# Design review: a helical minibinder for UPF0250 protein ENJ64_06070

A methionine lies exposed on the strands of UPF0250 protein ENJ64_06070, beside a tyrosine and an isoleucine. The site around it extends from a lysine-rich loop to a phenylalanine-bearing patch, and a 68-residue helical minibinder was modelled across it.

Target sequence: MSDDSKKPEPKAGANDTGNGIIDIPDATDSIAPVEEGEVETLFEFPCQFPVKAMGPSCDEMEAAVIGILRRHVDDITEGAVTIKPSKKGNYTAITVMITARSKAQLDAIYMDLSACEHVSIAL

Starting binder sequence: NELEKKFEKFEKLIEKELEKVKKGKSIESLFKIAEKLRKEIYSVPLEKFIKLDEKREDEILEVLDENQ

Predicted structure:
Amino acid sequence: MSDDSKKPEPKAGANDTGNGIIDIPDATDSIAPVEEGEVETLFEFPCQFPVKAMGPSCDEMEAAVIGILRRHVDDITEGAVTIKPSKKGNYTAITVMITARSKAQLDAIYMDLSACEHVSIAL
Amino acid sequence: NELEKKFEKFEKLIEKELEKVKKGKSIESLFKIAEKLRKEIYSVPLEKFIKLDEKREDEILEVLDENQ
């Protein structure tokens, strides 16, 4: 790939439009505020962050999601967990409001959720 | 300005993928949505991400439900 769009980017993964679309005029018309007004992350830690996981409705899915979150976060309260079943009840969305303390913490949480067999989608 | 433009592009991408799912094209578009959200989360103001996520939650959940 043409990383023609090979501008010196932060490490967000060299993004190509892999669908064969024509390059937007690239970094030569660098958008003026791009790097000056932009940070690696816009989050200020600590922050309240809603971690969401969706999977088949079952006790095992709920236990797995909570267990993963508790490995990474030690201050989860009962009021922080919201469970919302789908209309037919086949799937459930679990939202766990956490105090996220770092980007690495969030990344690790999502990595574990993505690897979990009971979680179909982690948001 | 620049952050708003990035957010708008992000919203458009999510919407496009969701339309593919609604047309029955591929459940894989849900995974692309999730992957895109994870990759872009830190480049979007947290408050705007939360609003977008809440709006899309029901749509994604119901697509999963229908595709069982």

All structures were predicted, and every change in binding came from a computational assessment of those structures rather than from measurement. Each design added one mutation to the baseline, meaning the best design up to that point.

## 1. D58K

The first mutation reversed the charge of D58, in the binder's third helix, which formed a salt bridge with target K84. Predicted binding was about the same, and the baseline stood. The lysine found no lasting partner, suggesting that the bridge contributed little.

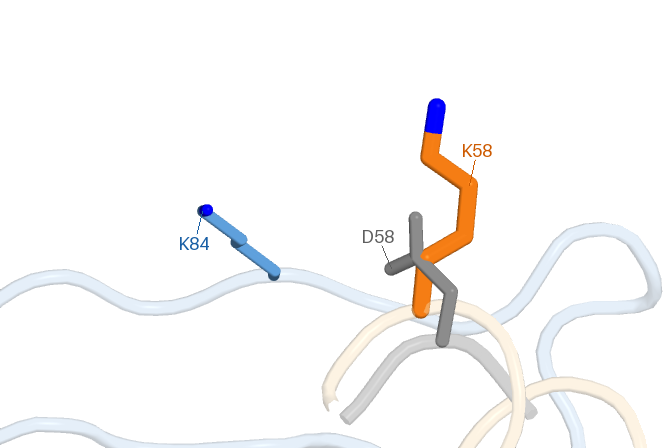
D58K near target K84, with the old side chain in gray, the new one in orange and target residues in blue. Throughout, dashed lines are the polar contacts of just the one model drawn; the text follows the consensus of the predictions, so the two can differ.

## 2. L3F

In the binder's first helix, L3 rested against target L42 and was enlarged to phenylalanine. The modelled interaction hardly changed, so leucine stayed. The ring met the same residue, while binder E57 gained a salt bridge to target K84. Either hydrophobic side chain seemed adequate here.

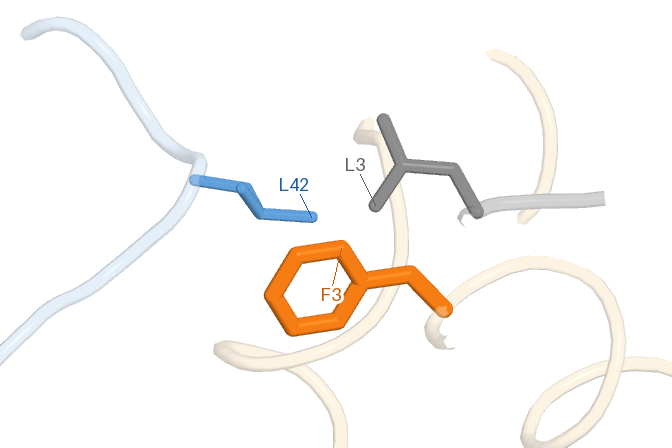
L3F beside target L42.

## 3. L64Y

Tyrosine replaced binder L64, which sat in the third helix against target M54, Y91 and I121. This design was predicted to bind worse and was set aside. It could not be placed reliably on the target, so a poor fit of the larger, more polar ring is only a possible explanation.

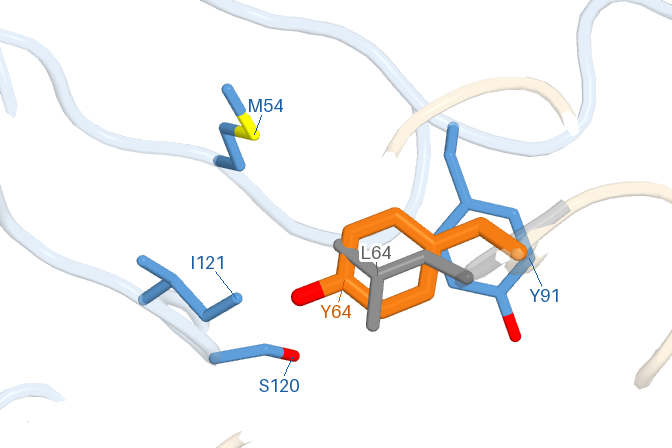
L64Y with target M54, Y91, S120 and I121.

## 4. V44E

V44, in the loop between the binder's second and third helices, only grazed target L42 and F43. Changing it to glutamate brought a predicted loss, and valine remained. The variant's pose was uncertain, though a charge may be unwelcome beside these nonpolar residues.

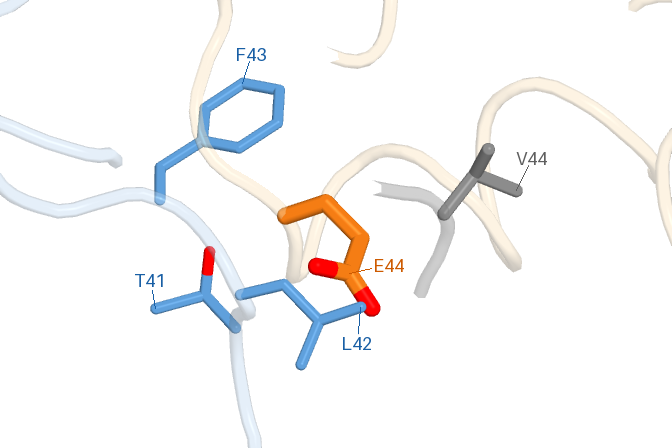
V44E, with the variant overlaid on the baseline pose, near target T41, L42 and F43.

## 5. L46F

At the start of the binder's third helix, L46 nestled against target F43, C47 and F49. With phenylalanine there, predicted binding was weaker, and the mutation was dropped. No dependable pose emerged to show why; the patch may lack room for a rigid ring.

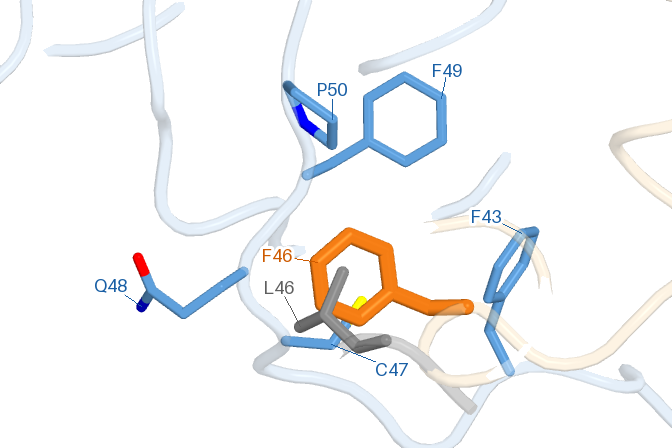
L46F among target F43, C47, Q48, F49 and P50.

## 6. E2W

Binder E2, in the first helix, had no consistent contact with the target and was changed to tryptophan. The design was predicted to bind about as well as the baseline, which was retained. Tryptophan made no steady contact either, so its large surface apparently went unused.

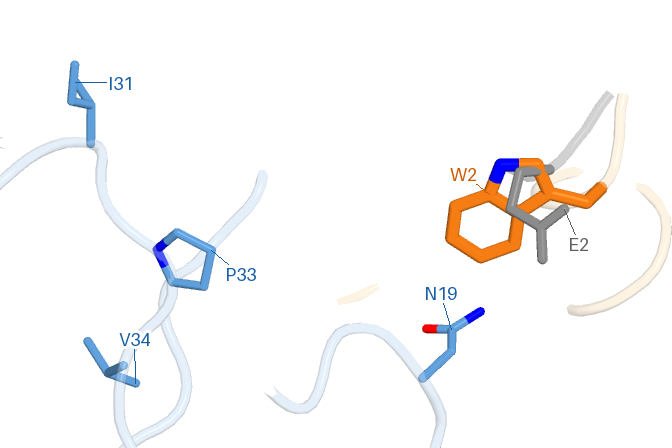
E2W shown with target N19, I31, P33 and V34.

## 7. D53I

Isoleucine replaced D53, a residue of the binder's third helix that lay against target K52 and formed a salt bridge with it. The modelled interaction got stronger, and this design became the baseline. I53 still touched target K52 and also reached L123. Nonpolar contact with that leucine and the lysine's hydrocarbon stem probably outweighed the lost charge pair.

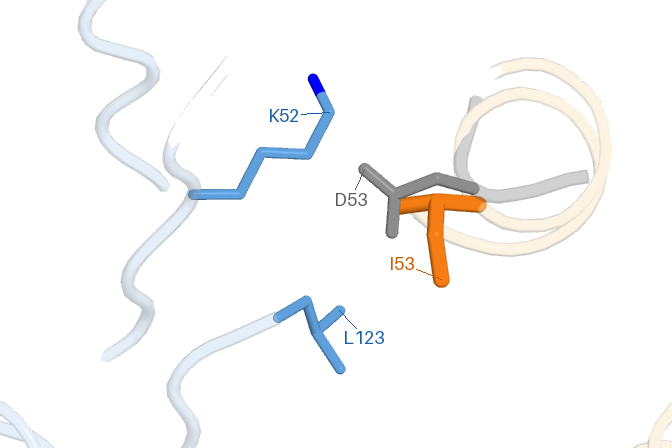
D53I beside target K52 and L123.

## 8. V44F

Binder loop residue V44, in glancing contact with target L42 and F43, was next changed to phenylalanine. The result was a predicted gain, and F44 joined I53 in the baseline.

The ring itself still only brushed those residues. Elsewhere, binder A34, L37 and I41 gained contacts with target I121, L123 and Y110, respectively, while binder F49 parted from target F49. The benefit may have been indirect, through a better seating of the second helix.

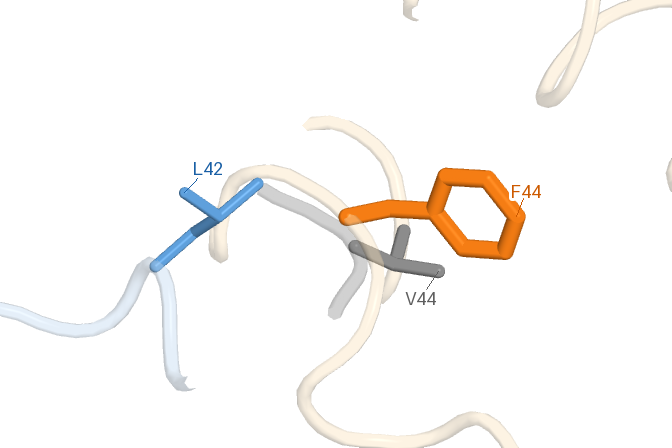
V44F beside target L42.

## 9. F44E

Glutamate then took the place of binder F44, at the fringe of target L42 and F43. Predicted binding was far weaker, so phenylalanine was kept. E44 made similarly faint contact, but binder L3, L37 and I41 lost touch with target L42, L123 and F49, respectively. Together with the earlier variants, this suggested that a nonpolar residue at position 44 helps arrange the surrounding interface.

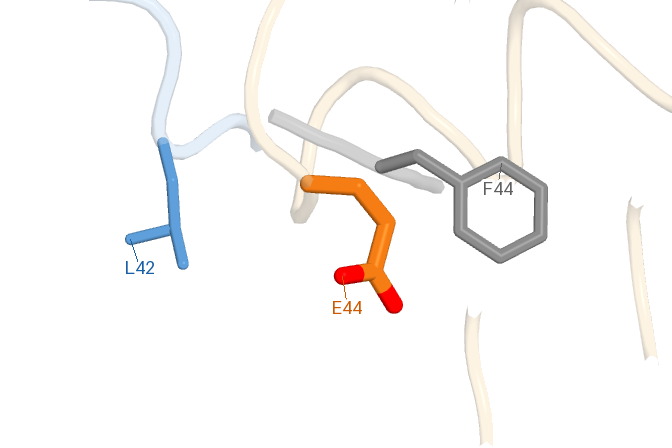
F44E beside target L42.

## 10. E57A

Binder E57, in the third helix, leaned on target K52 and paired with its charge. Trimming it to alanine left predicted binding essentially unchanged, and the mutation was not carried forward. A57 still touched the lysine, so this salt bridge also appeared dispensable.

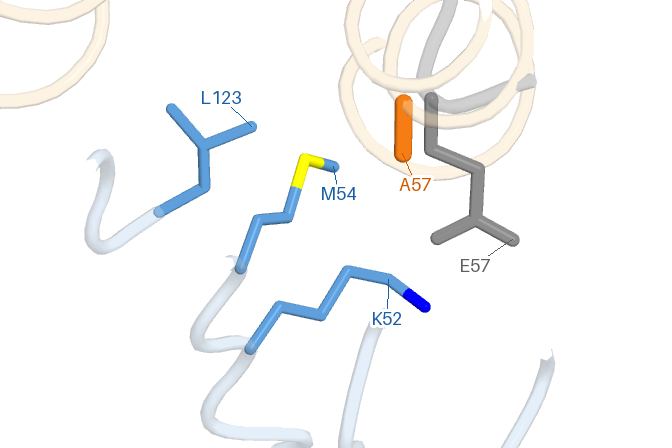
E57A with target K52, M54 and L123.

## 11. R38F

In the binder's second helix, R38 lay against target Y110 and A122 and was replaced by phenylalanine. The modelled interaction got weaker, and arginine stayed. The ring touched target D107 and Y110 but not A122, while binder L37 lost target L123 and binder I41 lost target Y110. Arginine's long, flexible chain may have let the helix settle better.

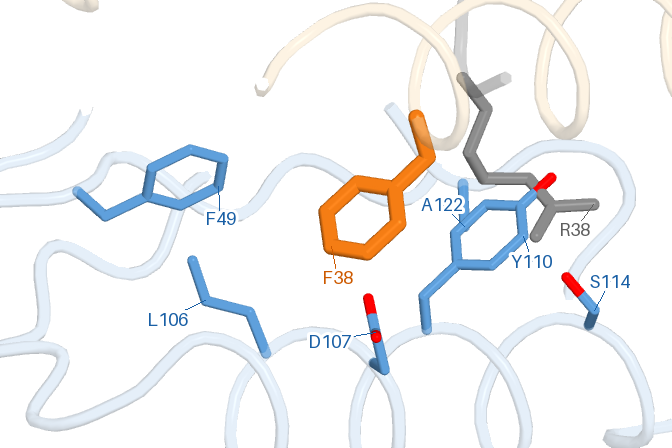
R38F with target F49, L106, D107, Y110, S114 and A122.

## 12. D65V

Valine replaced D65, near the end of the binder's third helix. The aspartate had nestled into the target's lysine-rich loop, hydrogen bonding with S86, N90 and the backbone of K87, K88 and N90. A predicted loss followed, leaving the baseline unchanged.

V65 touched target Y91 instead. Binder E66 lost its salt bridge to target K88, and binder L64 traded target M54 for S120. The likely cost was that valine's side chain cannot accept the loop's hydrogen bonds.

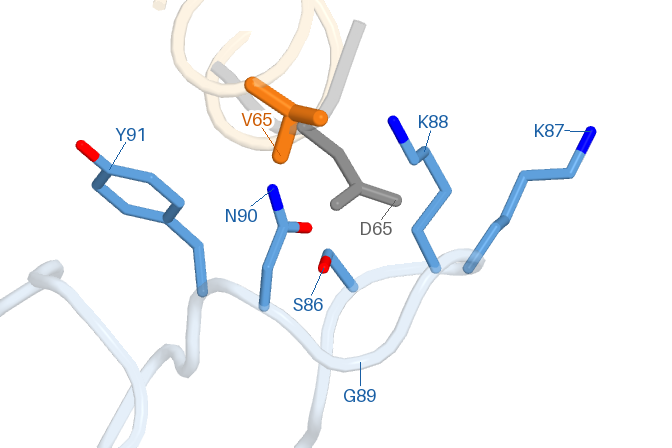
D65V beside target S86, K87, K88, G89, N90 and Y91.

## 13. L61H

Binder L61, in the third helix, contacted target M54, S86, Y91 and A93. Its histidine variant was predicted to bind worse and was not adopted. H61 kept those neighbours, added target P85 and T92, and hydrogen bonded to the backbone of target Y91 and A93. The contacts alone did not explain the loss; perhaps stripping water from the polar ring cost more than the new bonds returned.

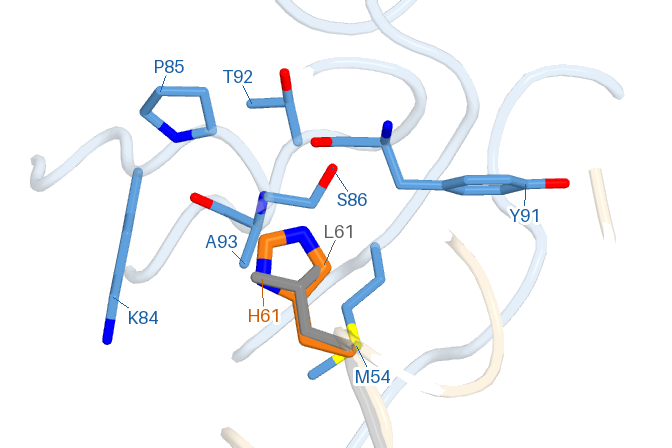
L61H among target M54, K84, P85, S86, Y91, T92 and A93.

## 14. D65L

Binder D65, with its hydrogen bonds to the target loop from S86 to N90, was this time changed to leucine. Predicted binding was weaker, and aspartate was retained.

L65 lay against target M54 and Y91. Binder E62 and E66 picked up target S86, but binder F31, L37 and I41 lost contacts along the second helix. As with valine, nonpolar packing apparently could not replace the aspartate's hydrogen bonds.

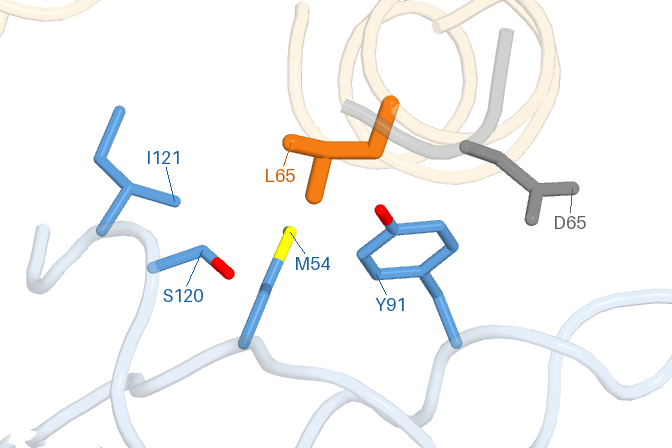
D65L, with the old binder overlaid on the new pose, near target M54, Y91, S120 and I121.

## 15. F49A

Binder F49, in the third helix, had no persistent target contact in the baseline and was cut back to alanine. The design was predicted to bind better and became the baseline.

A49 touched target F43, and binder R38, E57 and I60 gained target L123, M54 and I121, respectively. Binder I41 lost target Y110, and binder Y42 lost target D107, including a hydrogen bond. Removing an idle ring may have let the helices fit more closely against the target's strands.

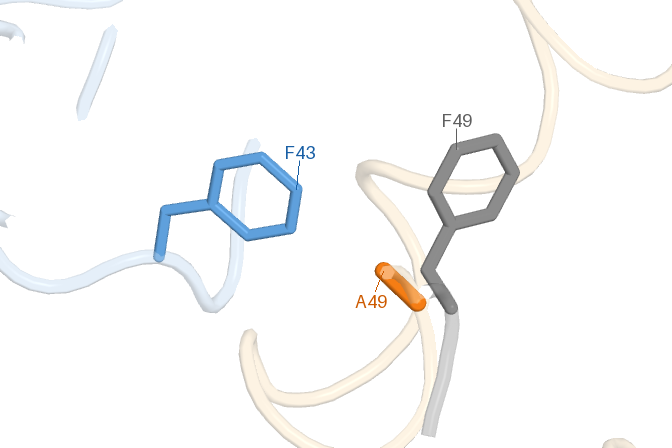
F49A beside target F43.

## 16. L64F

Phenylalanine replaced binder L64, which by then touched target M54, Y91, S120 and I121. The predicted loss was large, and leucine stayed. F64 kept the same neighbours, but binder I60 lost target I121 and binder D65 lost a hydrogen bond to target N90, although binder Y42 regained its bond to target D107. Since tyrosine had also fared worse here, ring bulk was a likelier problem than the hydroxyl group.

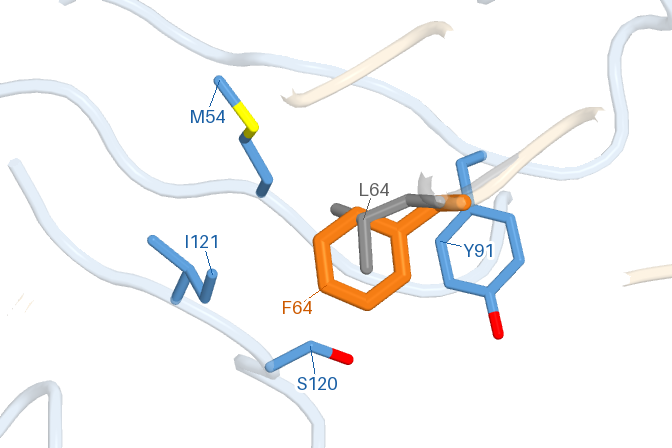
L64F with target M54, Y91, S120 and I121.

## The best design and what this target wants

Design 15, carrying V44F+F49A+D53I, ranked highest. Its predicted binding was far stronger than that of the start, and its interface was modelled with confidence.

Final binder sequence: NELEKKFEKFEKLIEKELEKVKKGKSIESLFKIAEKLRKEIYSFPLEKAIKLIEKREDEILEVLDENQ

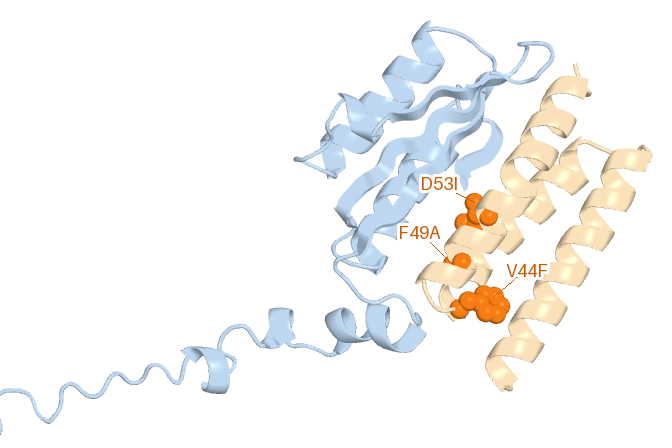
The final complex, with the target in pale blue, the binder in pale orange and the side chains of V44F+F49A+D53I as orange spheres.

The predictions favored a largely nonpolar binding face with carefully sized side chains. Leucine was preferred at binder positions 61 and 64, over target M54 and Y91, and at position 46, against target F43, C47 and F49. Isoleucine at binder position 53 suited target K52 and L123, and arginine at 38 suited target Y110 and A122. Binder F44 and A49 appeared to help mainly by changing how their neighbours met the target.

Among the polar contacts tested, the predictions most clearly favored binder D65 hydrogen bonding into the target's S86 to N90 loop. The salt bridges from binder E57 and D58 each mattered little, as did the changes at positions 2 and 3. The modelled outcomes argued against aromatic rings at binder positions 38, 46, 49 and 64, glutamate at 44, histidine at 61 and hydrophobic replacements at 65.